# Designing a minibinder for a head-tail connector protein

A lone tryptophan lies near the end of the target, a head-tail connector protein from Erwiniaceae. Its broad ring borders a largely helical site where methionines and leucines sit among polar and charged side chains.

Target sequence: MILKIAAIKQQLRLEEDDTNEDSLLEAIGMAAESRTATLLNRPIYASESERPDGDDVGMVATADLRLAMLMLVSHFYEHRSSVSDFEQTATPMAYEWIVRPYRFIPL

Starting binder, 70 residues: SDAEPTDRLTALFNKYQAYLEQNGGTLTDAQRAELISEAKDLIRDAKAEGTEIGDAVAKVAQQLLDPLLQ

All structures here are computed, and the effect of each change is inferred from the modelled interface rather than measured.

The binder approaches with helices 1 and 3 and the loop preceding helix 1. Each mutant is made from, and compared with, the best design so far, called the baseline. Changes always refer to binder residues.

## 1. D2N and T6W

This pair is predicted to be severely damaging. In the baseline, the backbone of binder D2 hydrogen-bonds to target R13, while binder T6 hydrogen-bonds to target Q11 and packs against it and L67. The mutant has no reliable binding pose. Tryptophan may be too large to replace threonine here, although the loss of charge at position 2 could also contribute.

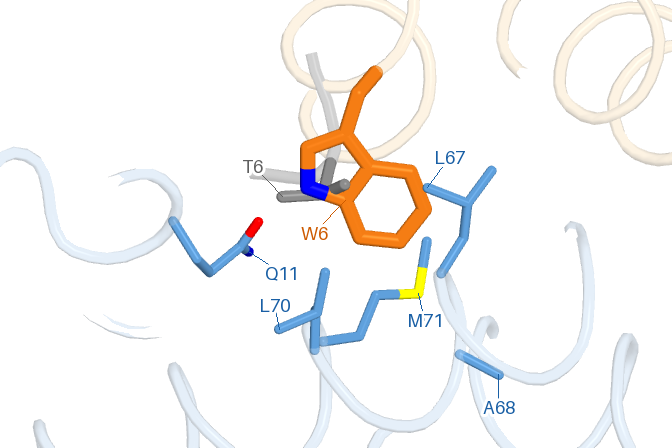
T6W near target Q11, L67 and M71, with the old side chain in gray, the new one in orange and target residues in blue. In every panel, a dashed line is a polar contact in that particular model; some don't hold up in repeat predictions, and the text doesn't count them.

## 2. L9W and E52F

Together, these changes are also predicted to be highly damaging. Binder L9 normally rests on target M71, and binder E52 lies against target A63 while forming a salt bridge with R66. With both replaced by aromatics, no convincing complex emerges. Crowding is plausible, but the two effects cannot be separated.

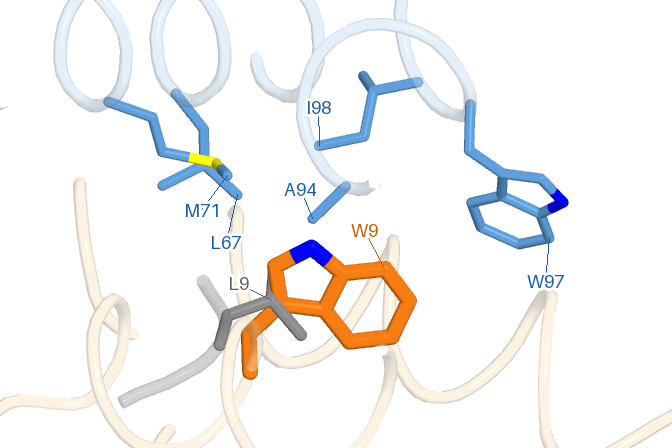
L9W beside target L67, M71 and W97.

## 3. E4Y and V57W

Heavy damage is predicted for this mutant. Binder E4, in the loop, lies against target Q11 and R13, and binder V57, in helix 3, meets target L67. The new rings leave the binder's placement uncertain. Valine to tryptophan is the larger jump in size, though either change could be responsible.

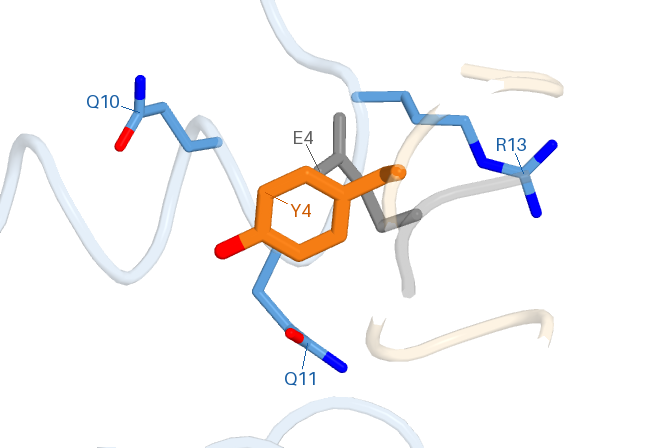
E4Y beside target Q10, Q11 and R13.

## 4. A56P

A56P is predicted to be very damaging. The small alanine in helix 3 fits against target A63, D64 and L67, whereas the proline mutant finds no dependable pose. Proline lacks the amide hydrogen needed for helical hydrogen bonding, so it probably distorts the helix where it meets the target.

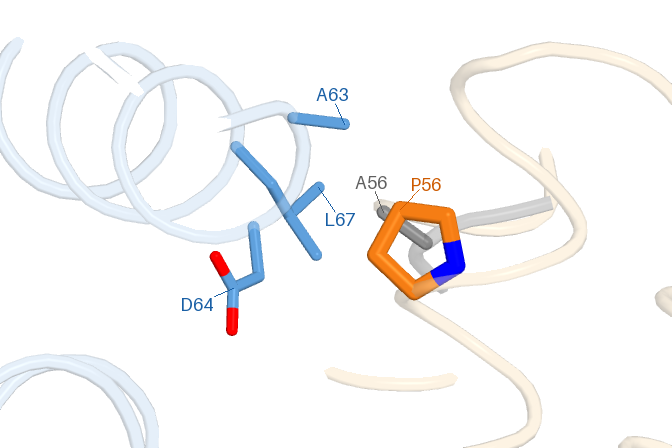
A56P facing target A63, D64 and L67.

## 5. T6M

This change is predicted to be damaging, though less so than the preceding ones. Methionine keeps the contact with target L67 and reaches M71, but gives up threonine's packing and hydrogen bond with target Q11. Elsewhere, the salt bridge between binder E52 and target R66 disappears. The new nonpolar contact apparently does not repay these losses.

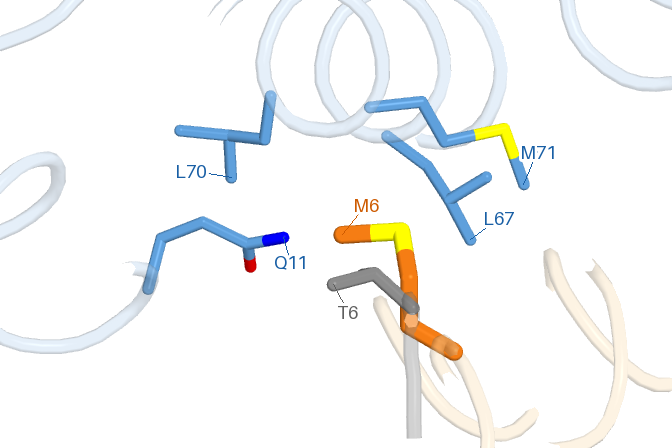
T6M among target Q11, L67, L70 and M71.

## 6. V57F

On its own, V57F is predicted to be severely damaging. The baseline valine packs against target L67, but with phenylalanine the complex cannot be modelled with confidence. Both side chains are hydrophobic, which points to size or shape as the difficulty. The tryptophan tried here in mutant 3 fits the same reading.

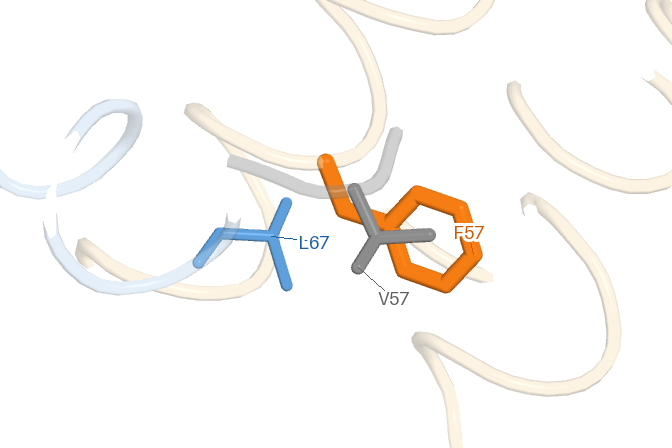
V57F next to target L67.

## 7. P67Y

P67Y is predicted to be strongly advantageous. Neither proline nor tyrosine at this position, late in the binder's helix 3, makes a lasting contact with the target, so contacts do not explain the gain. Removing proline may steady the helix that carries several interface residues. This mutant becomes the baseline.

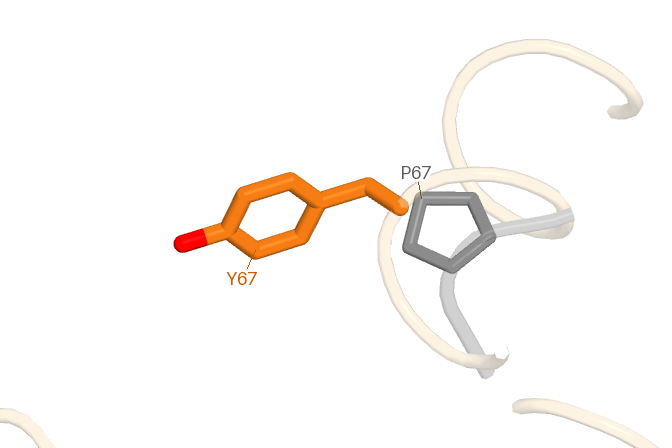
P67Y, with no target residue near enough to be drawn.

## 8. L9S

The prediction for L9S is one of severe damage. Leucine in helix 1 covers target M71, and the serine mutant has no well-defined pose. A short, polar side chain would be a poor partner for methionine, and serine also favors a helix less than leucine does.

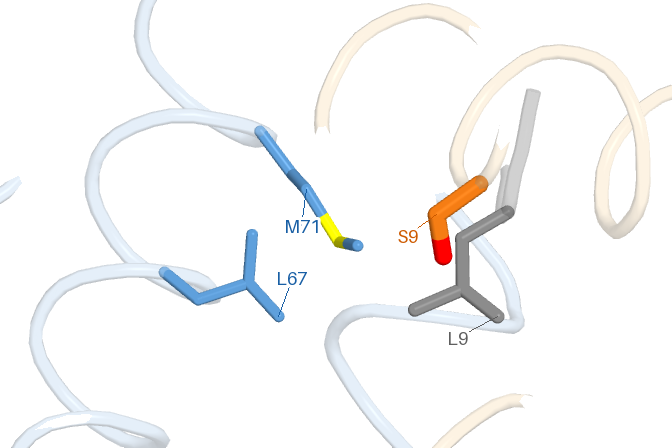
L9S near target L67 and M71.

## 9. F13I and L64Y

This combination is predicted to be highly damaging. Binder F13, in helix 1, packs against target M93, A94 and W97, while binder L64, in helix 3, only grazes target W97. The mutant cannot be placed reliably. Losing the phenyl ring seems the likelier cause, but the added tyrosine may also interfere.

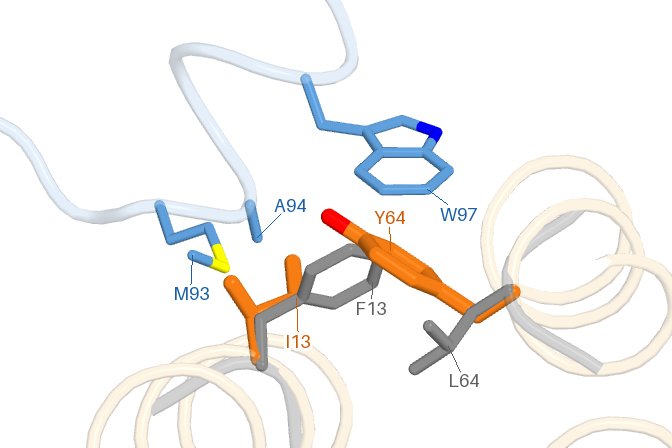
F13I and L64Y laid onto the baseline pose, near target M93, A94 and W97.

## 10. F13P and Y16Q

These changes are predicted to be very damaging, and no credible complex remains. They remove the ring of binder F13 from its hydrophobic patch and that of binder Y16 from target M93. Proline may also bend helix 1, so lost packing and a disturbed backbone are both possible causes.

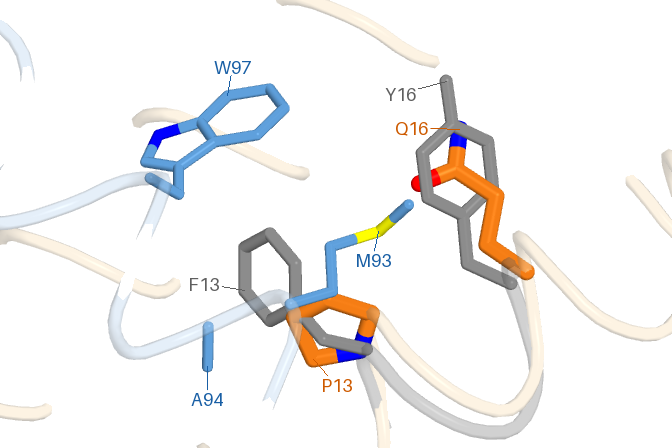
F13P and Y16Q superimposed on the baseline pose, beside target M93, A94 and W97.

## 11. F13K

Lysine at position 13 is predicted to be severely damaging. This single change is enough to leave the pose unresolved. It puts a flexible, charged chain where a flat ring met target M93, A94 and W97, none of which offers a compensating charge.

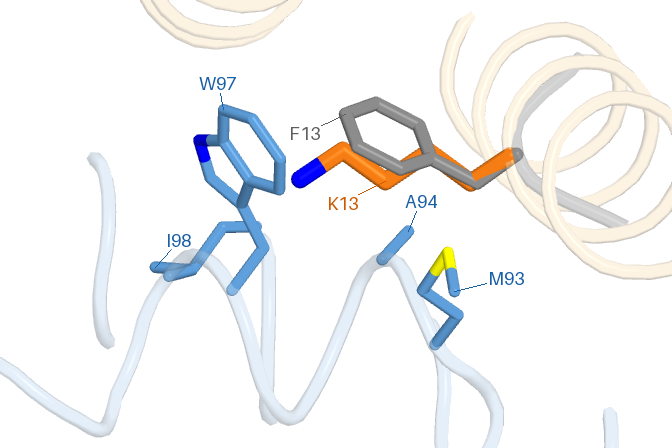
F13K laid onto the baseline pose, facing target M93, A94, W97 and I98.

## 12. L9M and N14Q

Although chemically conservative, this pair is predicted to be highly damaging. In the baseline, binder L9 meets target M71, and binder N14 just brushes target P92 and M93. The mutant yields no trustworthy arrangement. Position 9 may need the branched shape of leucine, but an effect of N14Q cannot be excluded.

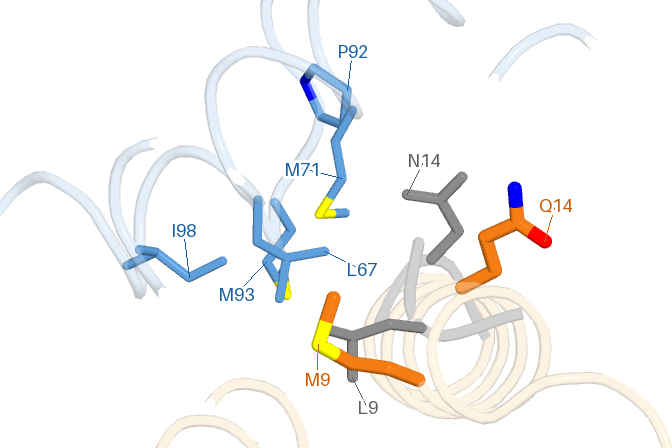
L9M and N14Q near target L67, M71, P92 and M93.

## 13. F13Y

F13Y is predicted to be very damaging. Tyrosine keeps the ring that packs against target M93, A94 and W97, yet its added hydroxyl leaves the binder without a settled pose. The patch may lack room or a hydrogen-bond partner for that group. Together with F13K, this suggests a need for both nonpolar character and a close fit.

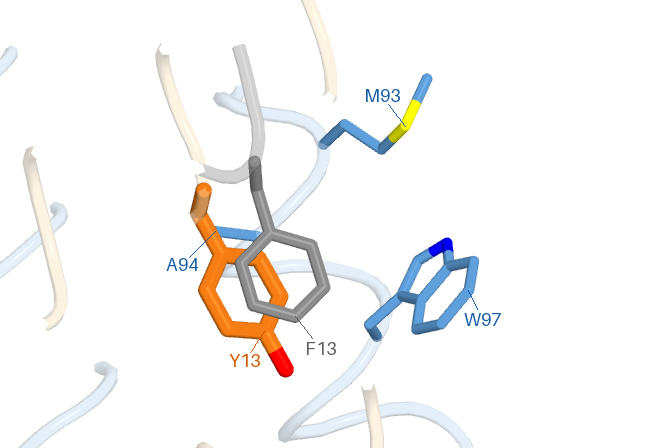
F13Y against target M93, A94 and W97.

## 14. E4Q and F13A

Severe damage is predicted for this pair, which gives no convincing complex. In the current baseline, binder E4 packs against target R13. Alanine at position 13 would leave most of the space beside target M93, A94 and W97 empty. That is a plausible cause, though this mutant says little about E4Q itself.

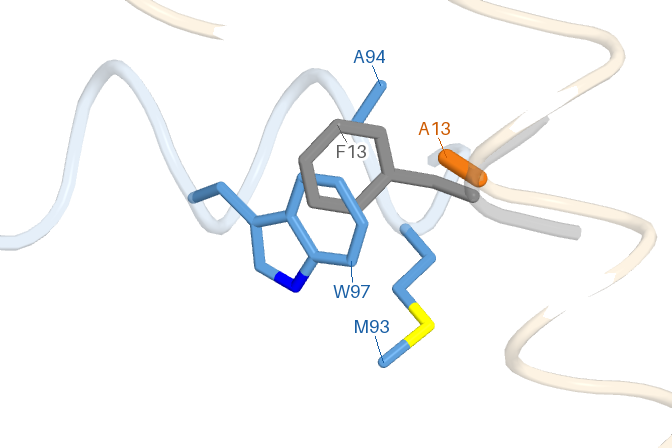
F13A beside target M93, A94 and W97.

## 15. E4Q and A58K

This pair is predicted to be advantageous. Where glutamate only packed against target R13, glutamine packs against both Q11 and R13 and hydrogen-bonds to the target backbone at Q10 and Q11. Its amide can donate hydrogen bonds, which a charged carboxylate cannot. Binder position 58, in helix 3, makes no persistent target contact as alanine or lysine.

The new loop contacts offer an explanation, but neither change is tested alone, so the gain belongs to the pair. Both join P67Y in the baseline.

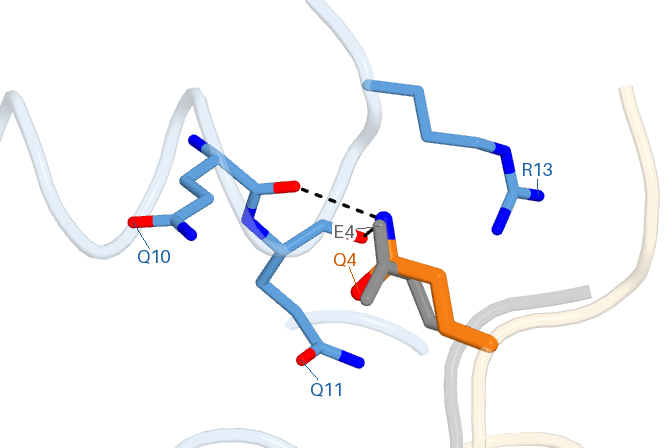
E4Q alongside target Q10, Q11 and R13.

## 16. F13Y

In the updated baseline, F13Y is again predicted to be highly damaging. Phenylalanine still rests on target M93, A94 and W97, and tyrosine again leaves the pose in doubt. The changes made elsewhere apparently do not offset the cost of the hydroxyl.

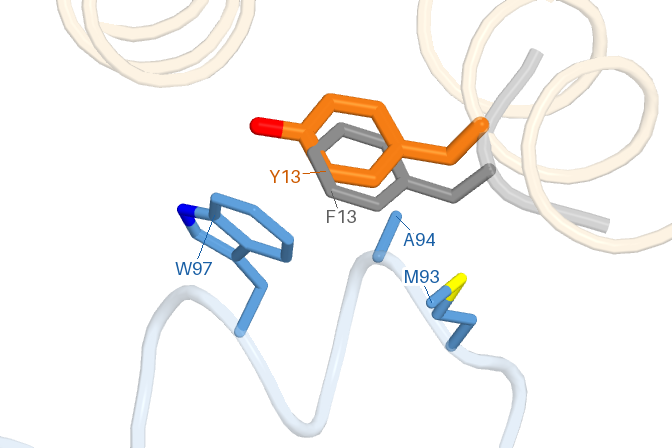
F13Y near target M93, A94 and W97.

## 17. E52P

E52P is predicted to be tolerated, performing about as well as the baseline. Proline loses the salt bridge with target R66 and keeps only a faint contact with target A63, so the bridge appears dispensable in this design. Position 52 lies near the start of helix 3, where proline is generally easier to accommodate than at a position like 56. With no gain, the baseline keeps glutamate.

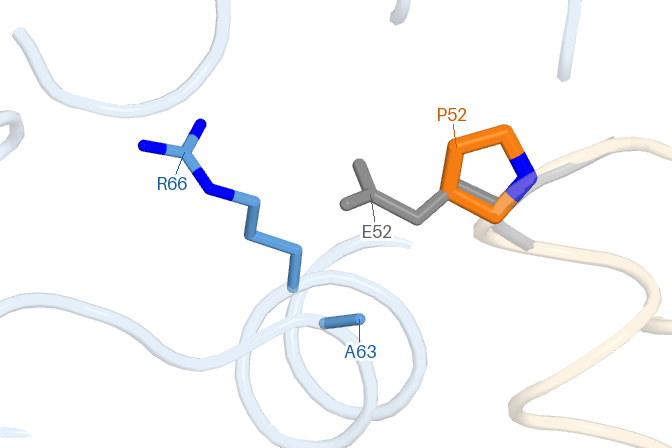
E52P near target A63 and R66.

## 18. Y16F

Little difference is predicted for Y16F, which is tolerated. Phenylalanine packs against target M93 as tyrosine does, suggesting that the ring supplies the contact and the hydroxyl adds little. The same hydroxyl that matters greatly at binder position 13 thus seems optional one helical turn away. The baseline retains tyrosine.

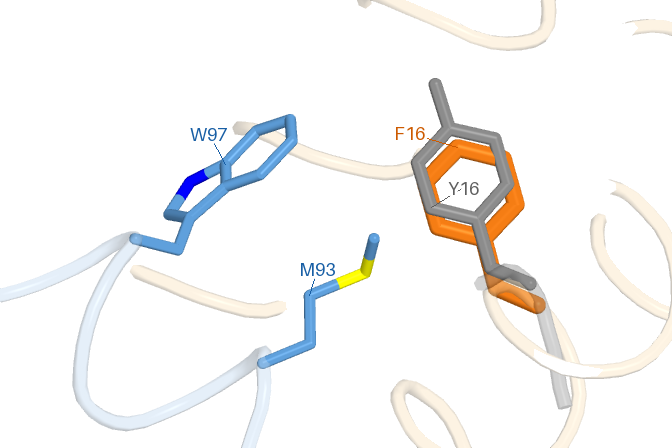
Y16F beside target M93 and W97.

## 19. E52D

Aspartate at position 52 is predicted to be tolerated, with no clear gain or loss. The shorter side chain preserves the salt bridge with target R66 but no longer packs against target A63. As with proline, the position appears permissive, and the baseline is unchanged.

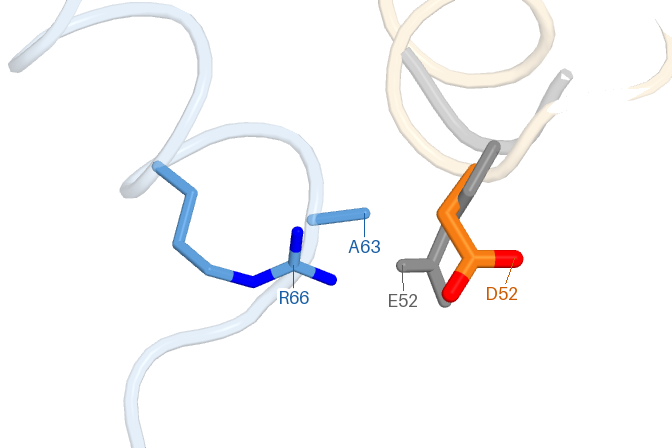
E52D near target A63 and R66.

## What the target wants from a binder

The best design is mutant 15, which carries E4Q, A58K and P67Y. It is predicted to be far better than the starting binder, and its interface is modelled with confidence.

Final sequence: SDAQPTDRLTALFNKYQAYLEQNGGTLTDAQRAELISEAKDLIRDAKAEGTEIGDAVKKVAQQLLDYLLQ

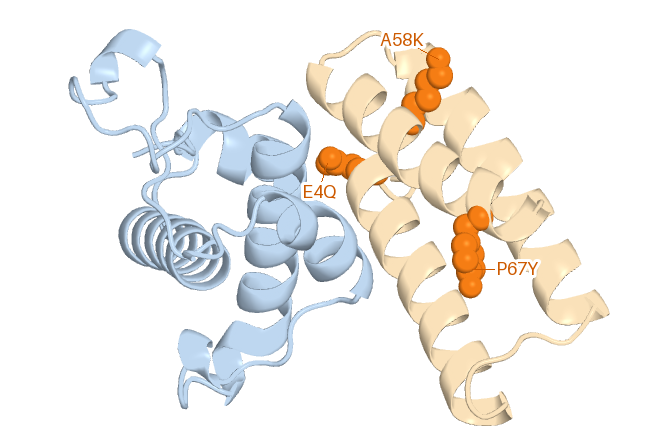
The final complex, with the target in pale blue, the binder in pale orange and the side chains that differ from the start as orange spheres.

The predictions favor a closely fitted hydrophobic center. Binder position 13 prefers phenylalanine against target M93, A94 and W97, and position 9 prefers leucine against target M71. Compact side chains suit binder positions 56 and 57, where alanine and valine meet target L67. Either tyrosine or phenylalanine serves at binder position 16, beside target M93. Binder I53, on target L67 and L70, and binder V60, on target I98, extend this surface but are untested.

Around that center, the predictions favor polar partners for target Q11: threonine at binder position 6 and glutamine at position 4, the latter supported only in combination with A58K. The final model also has hydrogen bonds from binder D7 to target Q11 and from binder Q63 to target W97, and a salt bridge from binder K59 to target D64, none probed directly. Binder position 52 accepts glutamate, aspartate or proline.

The changes to avoid are a charge or hydroxyl at binder position 13, a small polar residue at 9, methionine at 6, a bulky ring at 57 and proline at 56. Residues away from the interface also deserve attention, since the largest predicted gain comes from replacing proline with tyrosine at binder position 67.